Student: Which surface does the binder cover? The target is the DSP-PTPase phosphatase fused to NAD+ Kinase domain-containing protein from Aureimonas, possibly just one domain of it, and the design is a 65-residue minibinder.

Target: MPALLGLTLLGGNLHEVGGGVIRAAQMSPADLASTIQAQGVRSILNLRGEHPDEAWWQEERAVAEANGVEYISVSLSARHKPDLTTMRHLAALMQGAPKPLLIHCLQGADRTGLASAIYELSQGQAAGEAADQLSLMFGHFPWLGNKTRAMDEAFADYSAADTTPSPAAASVAAR

Starting design: MKTDKEFVKKILNWALERDAKMIAEGGDDFEEIGEEPDFNNLTEEQKAQLKELEKEFDELYKKVQ

Modelled complex:
Amino acid sequence: MPALLGLTLLGGNLHEVGGGVIRAAQMSPADLASTIQAQGVRSILNLRGEHPDEAWWQEERAVAEANGVEYISVSLSARHKPDLTTMRHLAALMQGAPKPLLIHCLQGADRTGLASAIYELSQGQAAGEAADQLSLMFGHFPWLGNKTRAMDEAFADYSAADTTPSPAAASVAAR
Amino acid sequence: MKTDKEFVKKILNWALERDAKMIAEGGDDFEEIGEEPDFNNLTEEQKAQLKELEKEFDELYKKVQ
Repeated sequence: MPALLGLTLLGGNLHEVGGGVIRAAQMSPADLASTIQAQGVRSILNLRGEHPDEAWWQEERAVAEANGVEYISVSLSARHKPDLTTMRHLAALMQGAPKPLLIHCLQGADRTGLASAIYELSQGQAAGEAADQLSLMFGHFPWLGNKTRAMDEAFADYSAADTTPSPAAASVAAR
Repeated sequence: MKTDKEFVKKILNWALERDAKMIAEGGDDFEEIGEEPDFNNLTEEQKAQLKELEKEFDELYKKVQ
């Protein structure tokens, strides 16, 4: 019953996504270290990108290294839709990353919500259920002209492409 | 816990202020916004309120699209 009991973790907008993935806001180094230990985290996906000249990135990387945790950085915008190639790369990263995997951005709502929805779809969840990772319950608010609606549009693009026969299926048929 | 209207107002004010900061600062990563809602410890009533709010916004969006 290990990670199932982490659903009510305190602070950090911390929630279980499923399939060995947890999602969060960015944490202080101390809170990150505590979360790594408490949840047995094996890898971290930072969606704010690499920031080698900034303390927060240096400190997160140092905490991950000190605990033997793989640290992965990918840059997403909460205000601009990533293309399908980027979203497919993200899906592959999350599928291949050692579990438990911790995903975060700054507030744990928009970019993290998109990545979590992509991961759930890749795990066989229905698109409508996966889209719940982009919900107001995590702080995602895509209405009234809010630019973070780009995340909802990105997931709509991703889920529509996922229901199209894949190029791999076409390749097999061509053999 | 506060009344239904006060909780919803808090969520809306927080969300709108966050978007305004994103626009003003030209990016996705900005200093902490004031009072952040405790998304880790939502009651079942608060979760239901937020789901209803989502439905209302989605319906409103359809009518003005």

Tutor: It covers a largely hydrophobic stretch of the target from L136 to L144, a polar area with the basic residues R48, R79 and R111, and exposed loop backbone from G11 to L14. The binder meets these with two helices and a long connecting loop. All structures and binding outcomes here are computed, with no experimental measurements behind them.

Student: What do D28M in the binder's loop and L50M in its second helix do?

Tutor: The pair is predicted to bind worse than the start. Binder D28 hydrogen-bonds to target S77 and the backbone of A78 and R79, while binder L50 rests on target L136 and M137. The variant cannot be placed reliably. Methionine is a poor stand-in for a carboxylate, which may be the cause, though L50M could contribute.

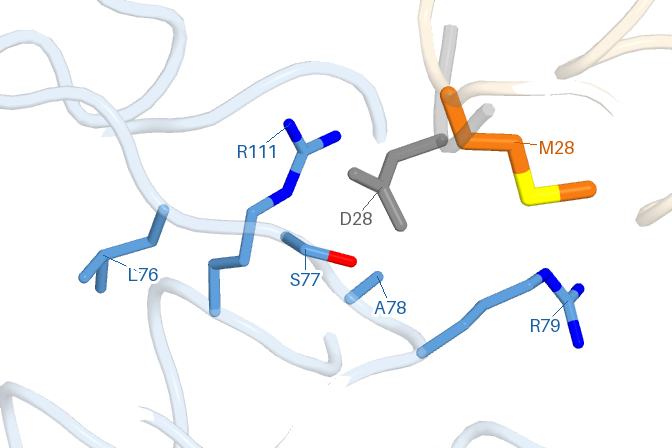
D28M near target S77, A78, R79 and R111, with the old side chain gray, the new one orange and target residues blue. The close-ups each come from a single predicted structure, whose polar contacts are dashed; only those that persist from model to model count as bonds in the text.

Student: What about L53M and F57I, both in the second helix?

Tutor: Predicted affinity falls. Binder M53 keeps the leucine's contact with target L136. Binder F57, however, spans target F141, W143 and L144, and isoleucine reaches only W143, so the smaller side chain probably covers this hydrophobic patch less well.

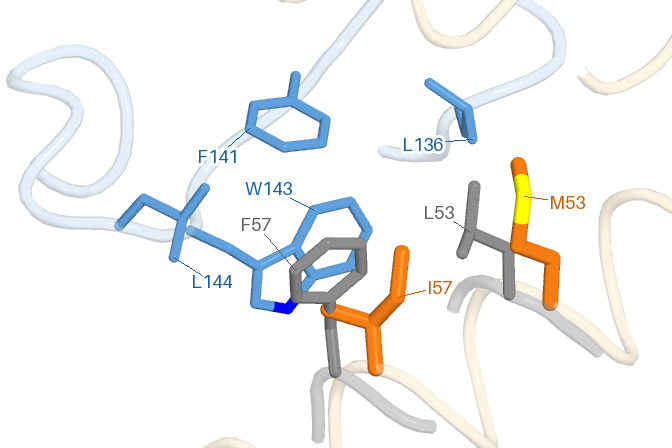
F57I and L53M with target L136, F141, W143 and L144.

Student: And A15M with R18Y, in the first helix?

Tutor: This is a far poorer predicted binder, with no dependable binding mode. Binder A15 normally sits on target F141, and binder R18 forms a salt bridge with target D110 and a hydrogen bond to the G139 backbone. Lost charge, added bulk or both may be responsible.

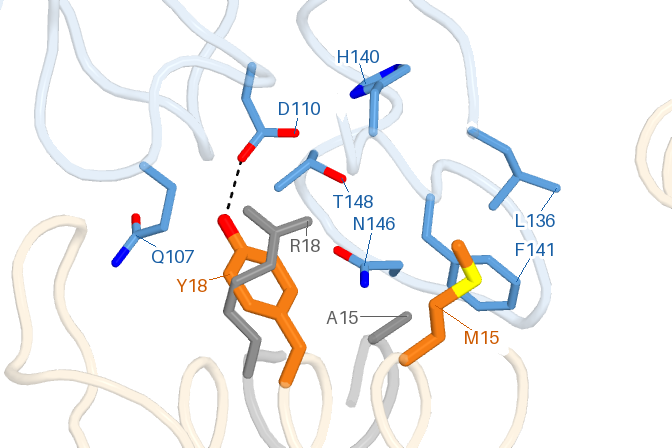
R18Y and A15M among target Q107, D110, L136 and F141.

Student: How do W14Y and A15I fare in that helix?

Tutor: They are predicted to be tolerated, without a gain. Binder Y14 gives up the tryptophan's contact with target G139 and only grazes Q107, while binder I15 touches both target G139 and F141. Binder R18 also loses its salt bridge, which suggests that the bridge is dispensable.

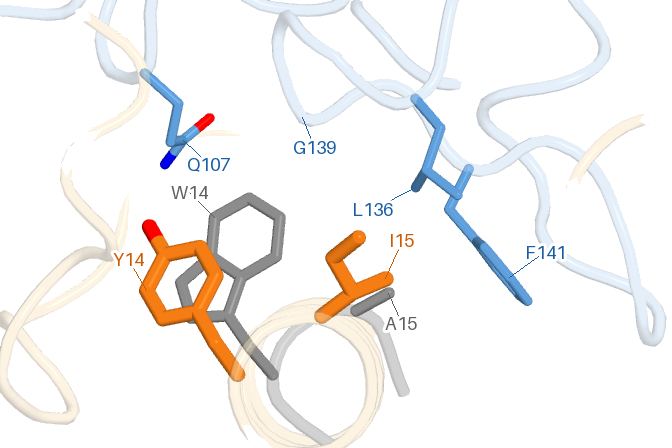
A15I and W14Y beside target Q107, L136, G139 and F141.

Student: Suppose A15L comes with the loop substitution N40S?

Tutor: Predicted affinity is about unchanged. Binder L15 adds target L136 and G139 to its F141 contact, although binder I11 and W14 lose packing and the R18 salt bridge goes again. Binder S40 keeps the asparagine's hydrogen bonds to the target backbone at G11, N13 and L14, so a smaller polar group seems sufficient.

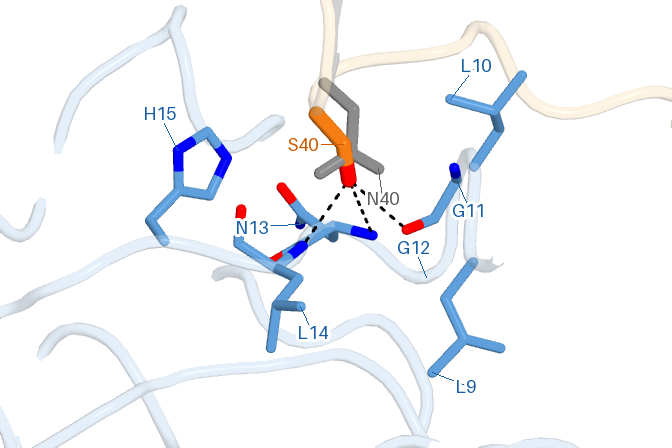
N40S beside target G11, G12, N13 and L14.

Student: What happens with F39I in the loop and K51G in the second helix?

Tutor: They are predicted to destabilize the complex. Binder F39 lies across target N13, M137, F138 and G139, and binder K51 leans on target M137. Neither replacement holds a lasting contact, and the binder sits differently. Losing the broad ring may remove an anchor, and glycine may loosen the helix.

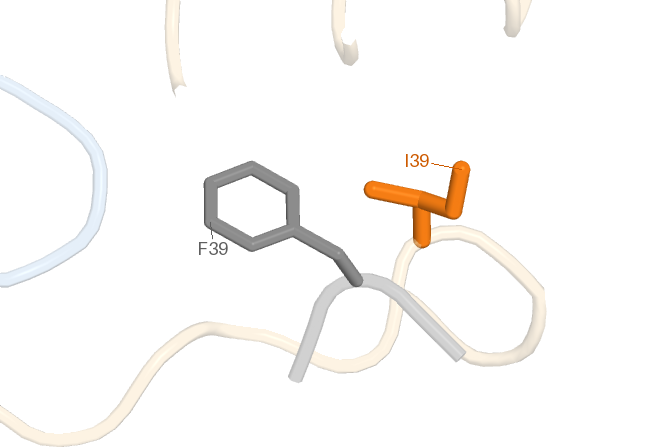
F39I, with the old binder overlaid on the new pose.

Student: And the two loop substitutions G27W and F30S?

Tutor: The variant is predicted to bind worse. Binder position 27 goes from brushing target R79 to bonding with it through the binder backbone, and position 30 still just skims target L106 and Q107. Binder D28 loses its packing against target A78, but these small shifts don't clearly explain the result.

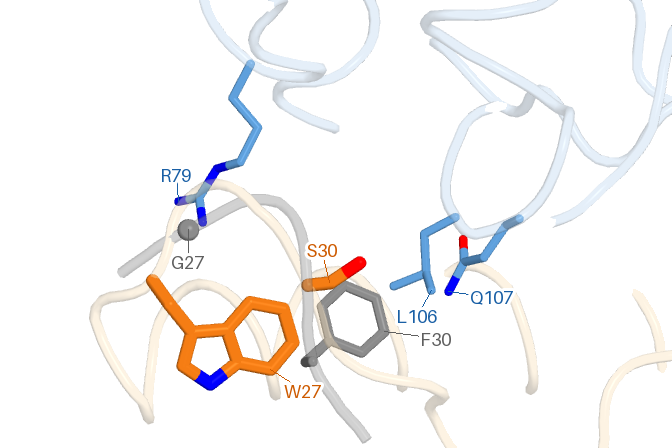
F30S and G27W with target R79, L106 and Q107.

Student: What comes of I11Q in the first helix with D29S in the loop?

Tutor: Together they are predicted to be damaging. Binder D29 forms salt bridges with target R48 and R111, whereas serine offers only a hydrogen bond to R48. Binder Q11 also loses most of the isoleucine's contact with target L136. New contacts elsewhere, including a salt bridge from binder K51 to target D132, apparently don't compensate.

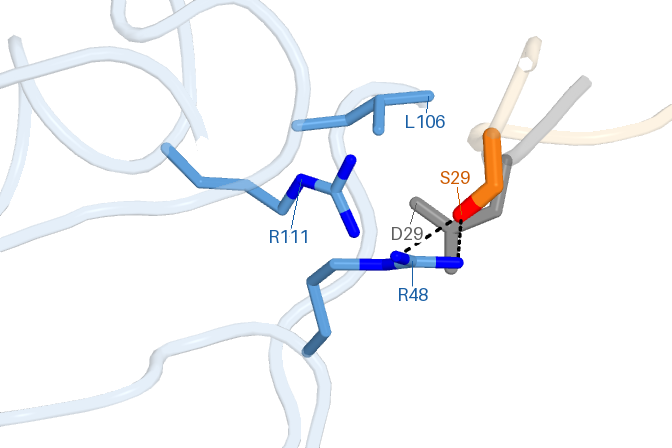
D29S near target R48, L106 and R111.

Student: How about M22E in the first helix and F57M in the second?

Tutor: Predicted binding stays about level. Binder M22 rests against target R79 and T148, which glutamate hardly reaches. Binder M57 loses target F141 but keeps W143 and L144, so methionine may replace the ring better than isoleucine does. A new hydrogen bond from binder Y61 to target R149 may also offset losses.

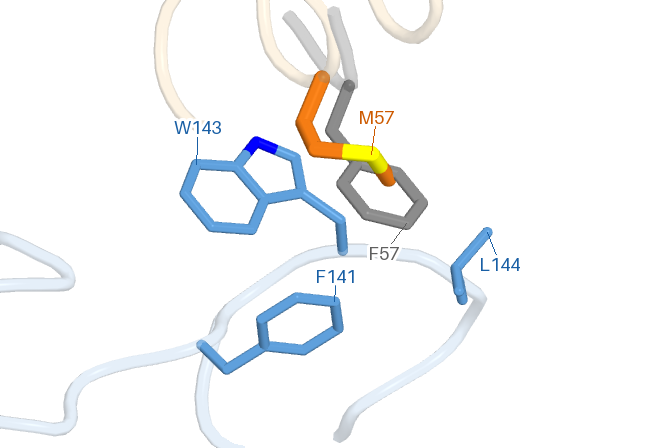
F57M beside target F141, W143 and L144.

Student: What do K47Q and D58L do in the second helix?

Tutor: They are predicted to be tolerated, and the start remains the best design so far. Binder Q47 lies against target M137 as the lysine does. Binder L58 cannot make the aspartate's hydrogen bond to target W143, so that bond seems to contribute little.

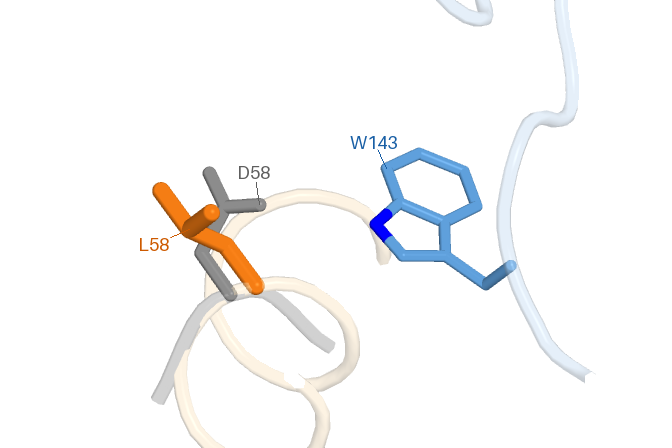
D58L next to target W143.

Student: And M22I in the first helix with D29L in the loop?

Tutor: Predicted affinity falls sharply, and the new contacts are too uncertain to describe. Leucine cannot replace the salt bridges from binder D29 to target R48 and R111, a likely cause that fits the D29S trial. M22I may also disturb packing against target R79 and T148.

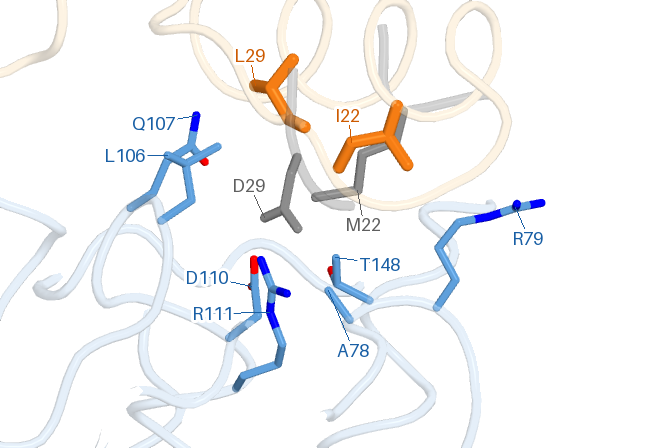
D29L and M22I among target R79, L106, R111 and T148.

Student: What about L12P in the first helix and D58A in the second?

Tutor: That design is predicted to bind far worse and has no trustworthy placement. Binder L12 ordinarily touches target F141, and binder D58 bonds to target W143. Since that bond seems expendable in the D58L trial, suspicion falls on proline, which tends to break helices.

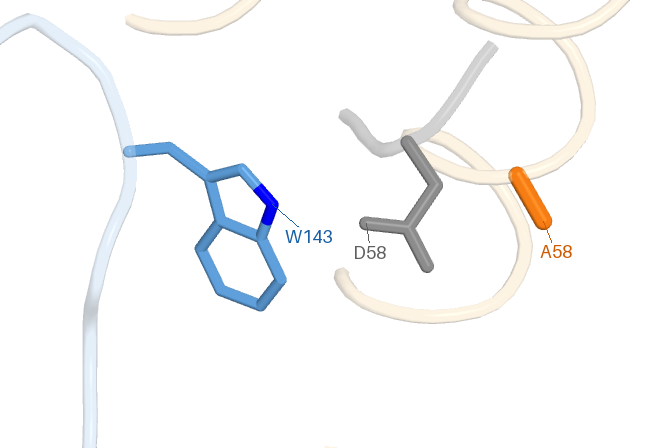
D58A near target W143, with the variant overlaid on the earlier pose.

Student: How does L16D in the first helix fare with D28L in the loop?

Tutor: The pair is predicted to be severely damaging, leaving the binding mode unresolved. Binder L16 only skirts target F141 and L144, but aspartate would put a charge beside those hydrophobic groups. Leucine at binder position 28, like methionine, cannot make the side-chain hydrogen bonds to target S77, A78 and R79. Either could matter.

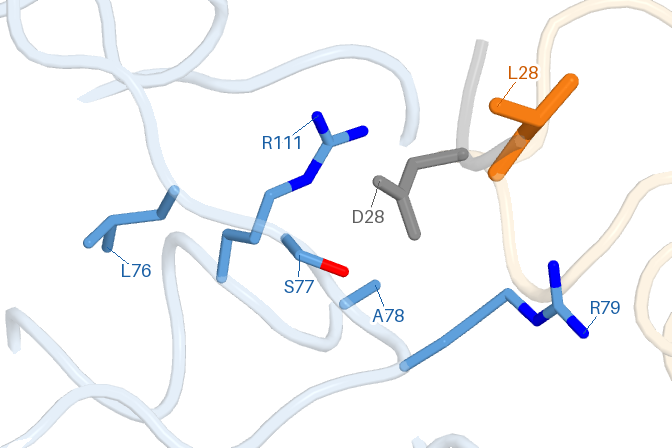
D28L near target S77, A78, R79 and R111, overlaid on the earlier pose.

Student: And R18N in the first helix with Y61V in the second?

Tutor: This is a poorer predicted binder. Binder R18 reaches target Q107, D110 and G139, and binder Y61 lies against target W143 and R149. Both replacements are shorter and may fail to reach, but without a reliable structure that remains a guess.

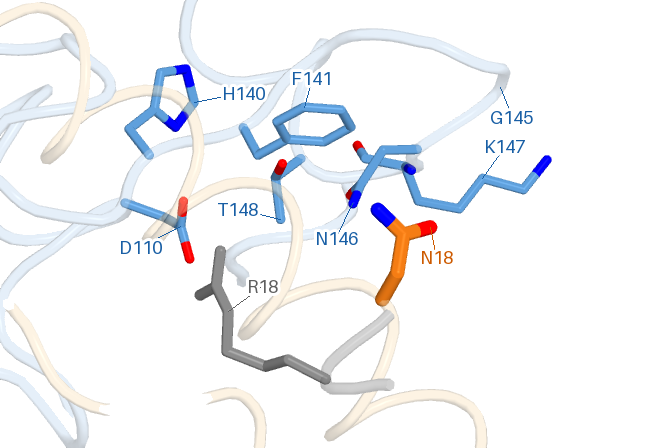
R18N near target D110, F141, N146 and T148, overlaid on the earlier pose.

Student: What follows from L16I in the first helix and N40H in the loop?

Tutor: Predicted affinity holds roughly steady, so the start is still the best design so far. Binder I16 loses only faint contacts with target F141 and L144. Binder H40 bonds to the target backbone at T8 and L14 in place of G11, N13 and L14. As with serine, another hydrogen-bonding side chain appears to serve.

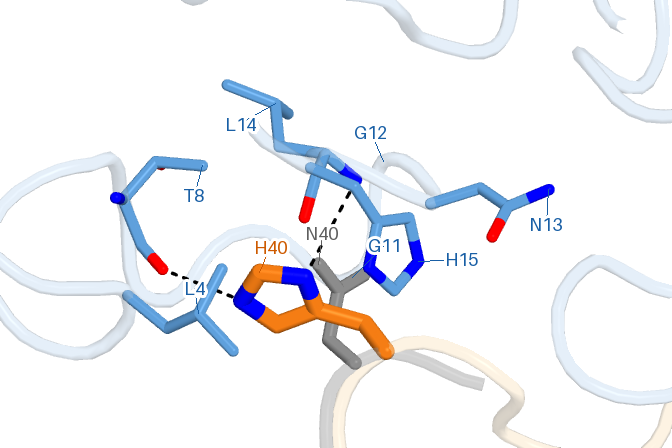
N40H beside target T8, G11, N13 and L14.

Student: What about I33L in the loop with D58E in the second helix?

Tutor: Predicted affinity rises, and both substitutions carry forward into the best design so far. Binder E58 keeps the hydrogen bond to target W143 and adds a salt bridge with R149, plausibly because glutamate reaches one carbon farther. Binder L33 loses the isoleucine's glancing contact with target Q107. The bridge is the likelier explanation, though neither substitution is tested alone.

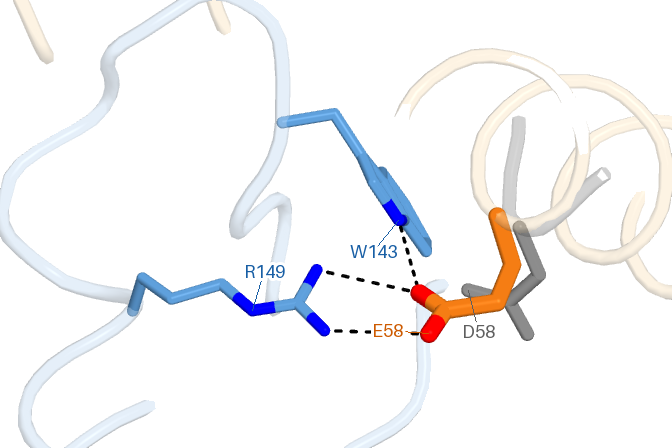
D58E with target W143 and R149.

Student: On that background, what do A15I in the first helix and G26P in the loop do?

Tutor: They are predicted to destabilize the complex and are not kept. Binder position 15 still touches target F141. Proline loses the backbone hydrogen bond from binder G26 to target R79, although nearby binder residues gain such bonds, and binder D19 loses its packing against target N146. Since A15I is tolerated alongside W14Y, the stiffer loop is the more probable cause.

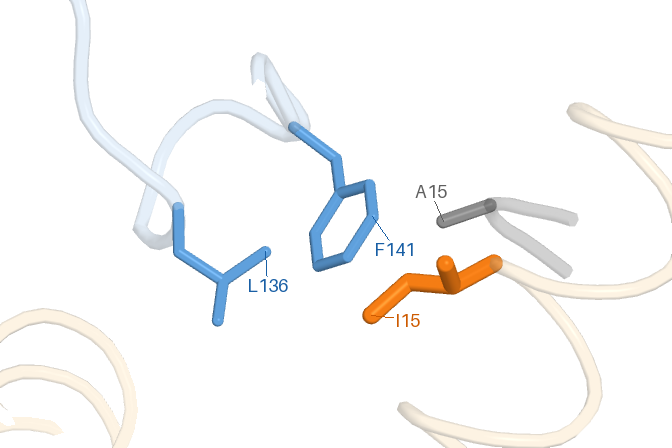
A15I beside target L136 and F141.

Student: And F30P with E36Q, both in the loop?

Tutor: The pair is predicted to be advantageous over the best design so far, and both are kept. Binder E36 has no persistent contact, whereas glutamine packs against target Q107 and hydrogen-bonds to its backbone. Binder F30 touches target Q107 in the preceding design, but proline merely brushes L106. Elsewhere, binder G27, D29 and N40 gain contacts with target R79, L106 and G12, respectively. The amide can donate a hydrogen bond that a carboxylate cannot, and proline may help shape the loop, but their contributions can't be separated.

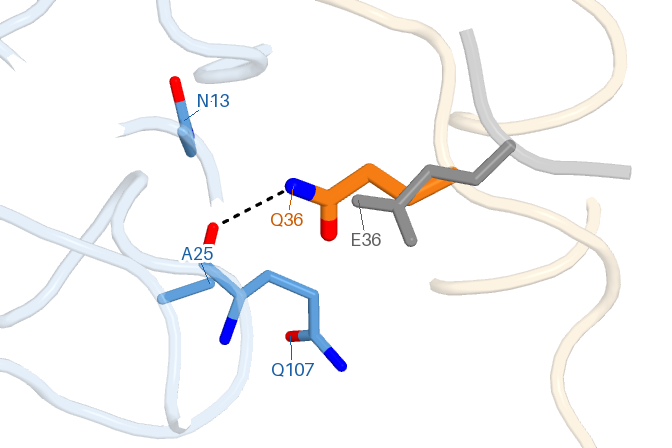
E36Q near target N13, A25 and Q107.

Student: Which design is best overall?

Tutor: The one carrying F30P, I33L, E36Q and D58E. It is predicted to bind far better than the start, with a confidently modelled interface.

Final design: MKTDKEFVKKILNWALERDAKMIAEGGDDPEELGEQPDFNNLTEEQKAQLKELEKEFEELYKKVQ

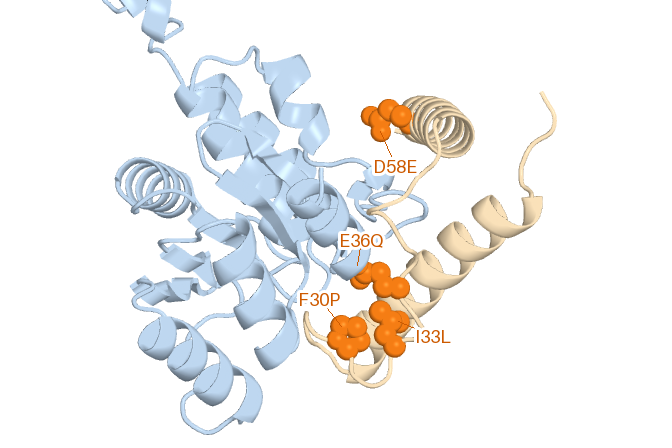
The final complex, with the target pale blue, the binder pale orange and side chains that differ from the start as orange spheres.

Student: So what does this target want from a binder?

Tutor: The predictions favor acidic loop residues facing its basic area: binder D28 for target S77 to R79, and binder D29 for target R48 and R111. They also favor broad hydrophobic cover, with binder F39 over target M137 to G139, and phenylalanine, or perhaps methionine, at binder position 57 against target W143 and L144. Around these, they favor glutamine at binder position 36 for target Q107, a hydrogen-bonding side chain at 40 for the target backbone near L14, and glutamate at 58 for target W143 and R149.

Because the substitutions come in pairs, each of these preferences is an inference. Binder positions 14 and 47 seem accommodating. The predictions argue against removing the carboxylates at 28 and 29, shrinking 39 or 57 to isoleucine, swapping R18 for tyrosine or asparagine, and putting proline at 12 or 26, even though the loop accepts one at 30.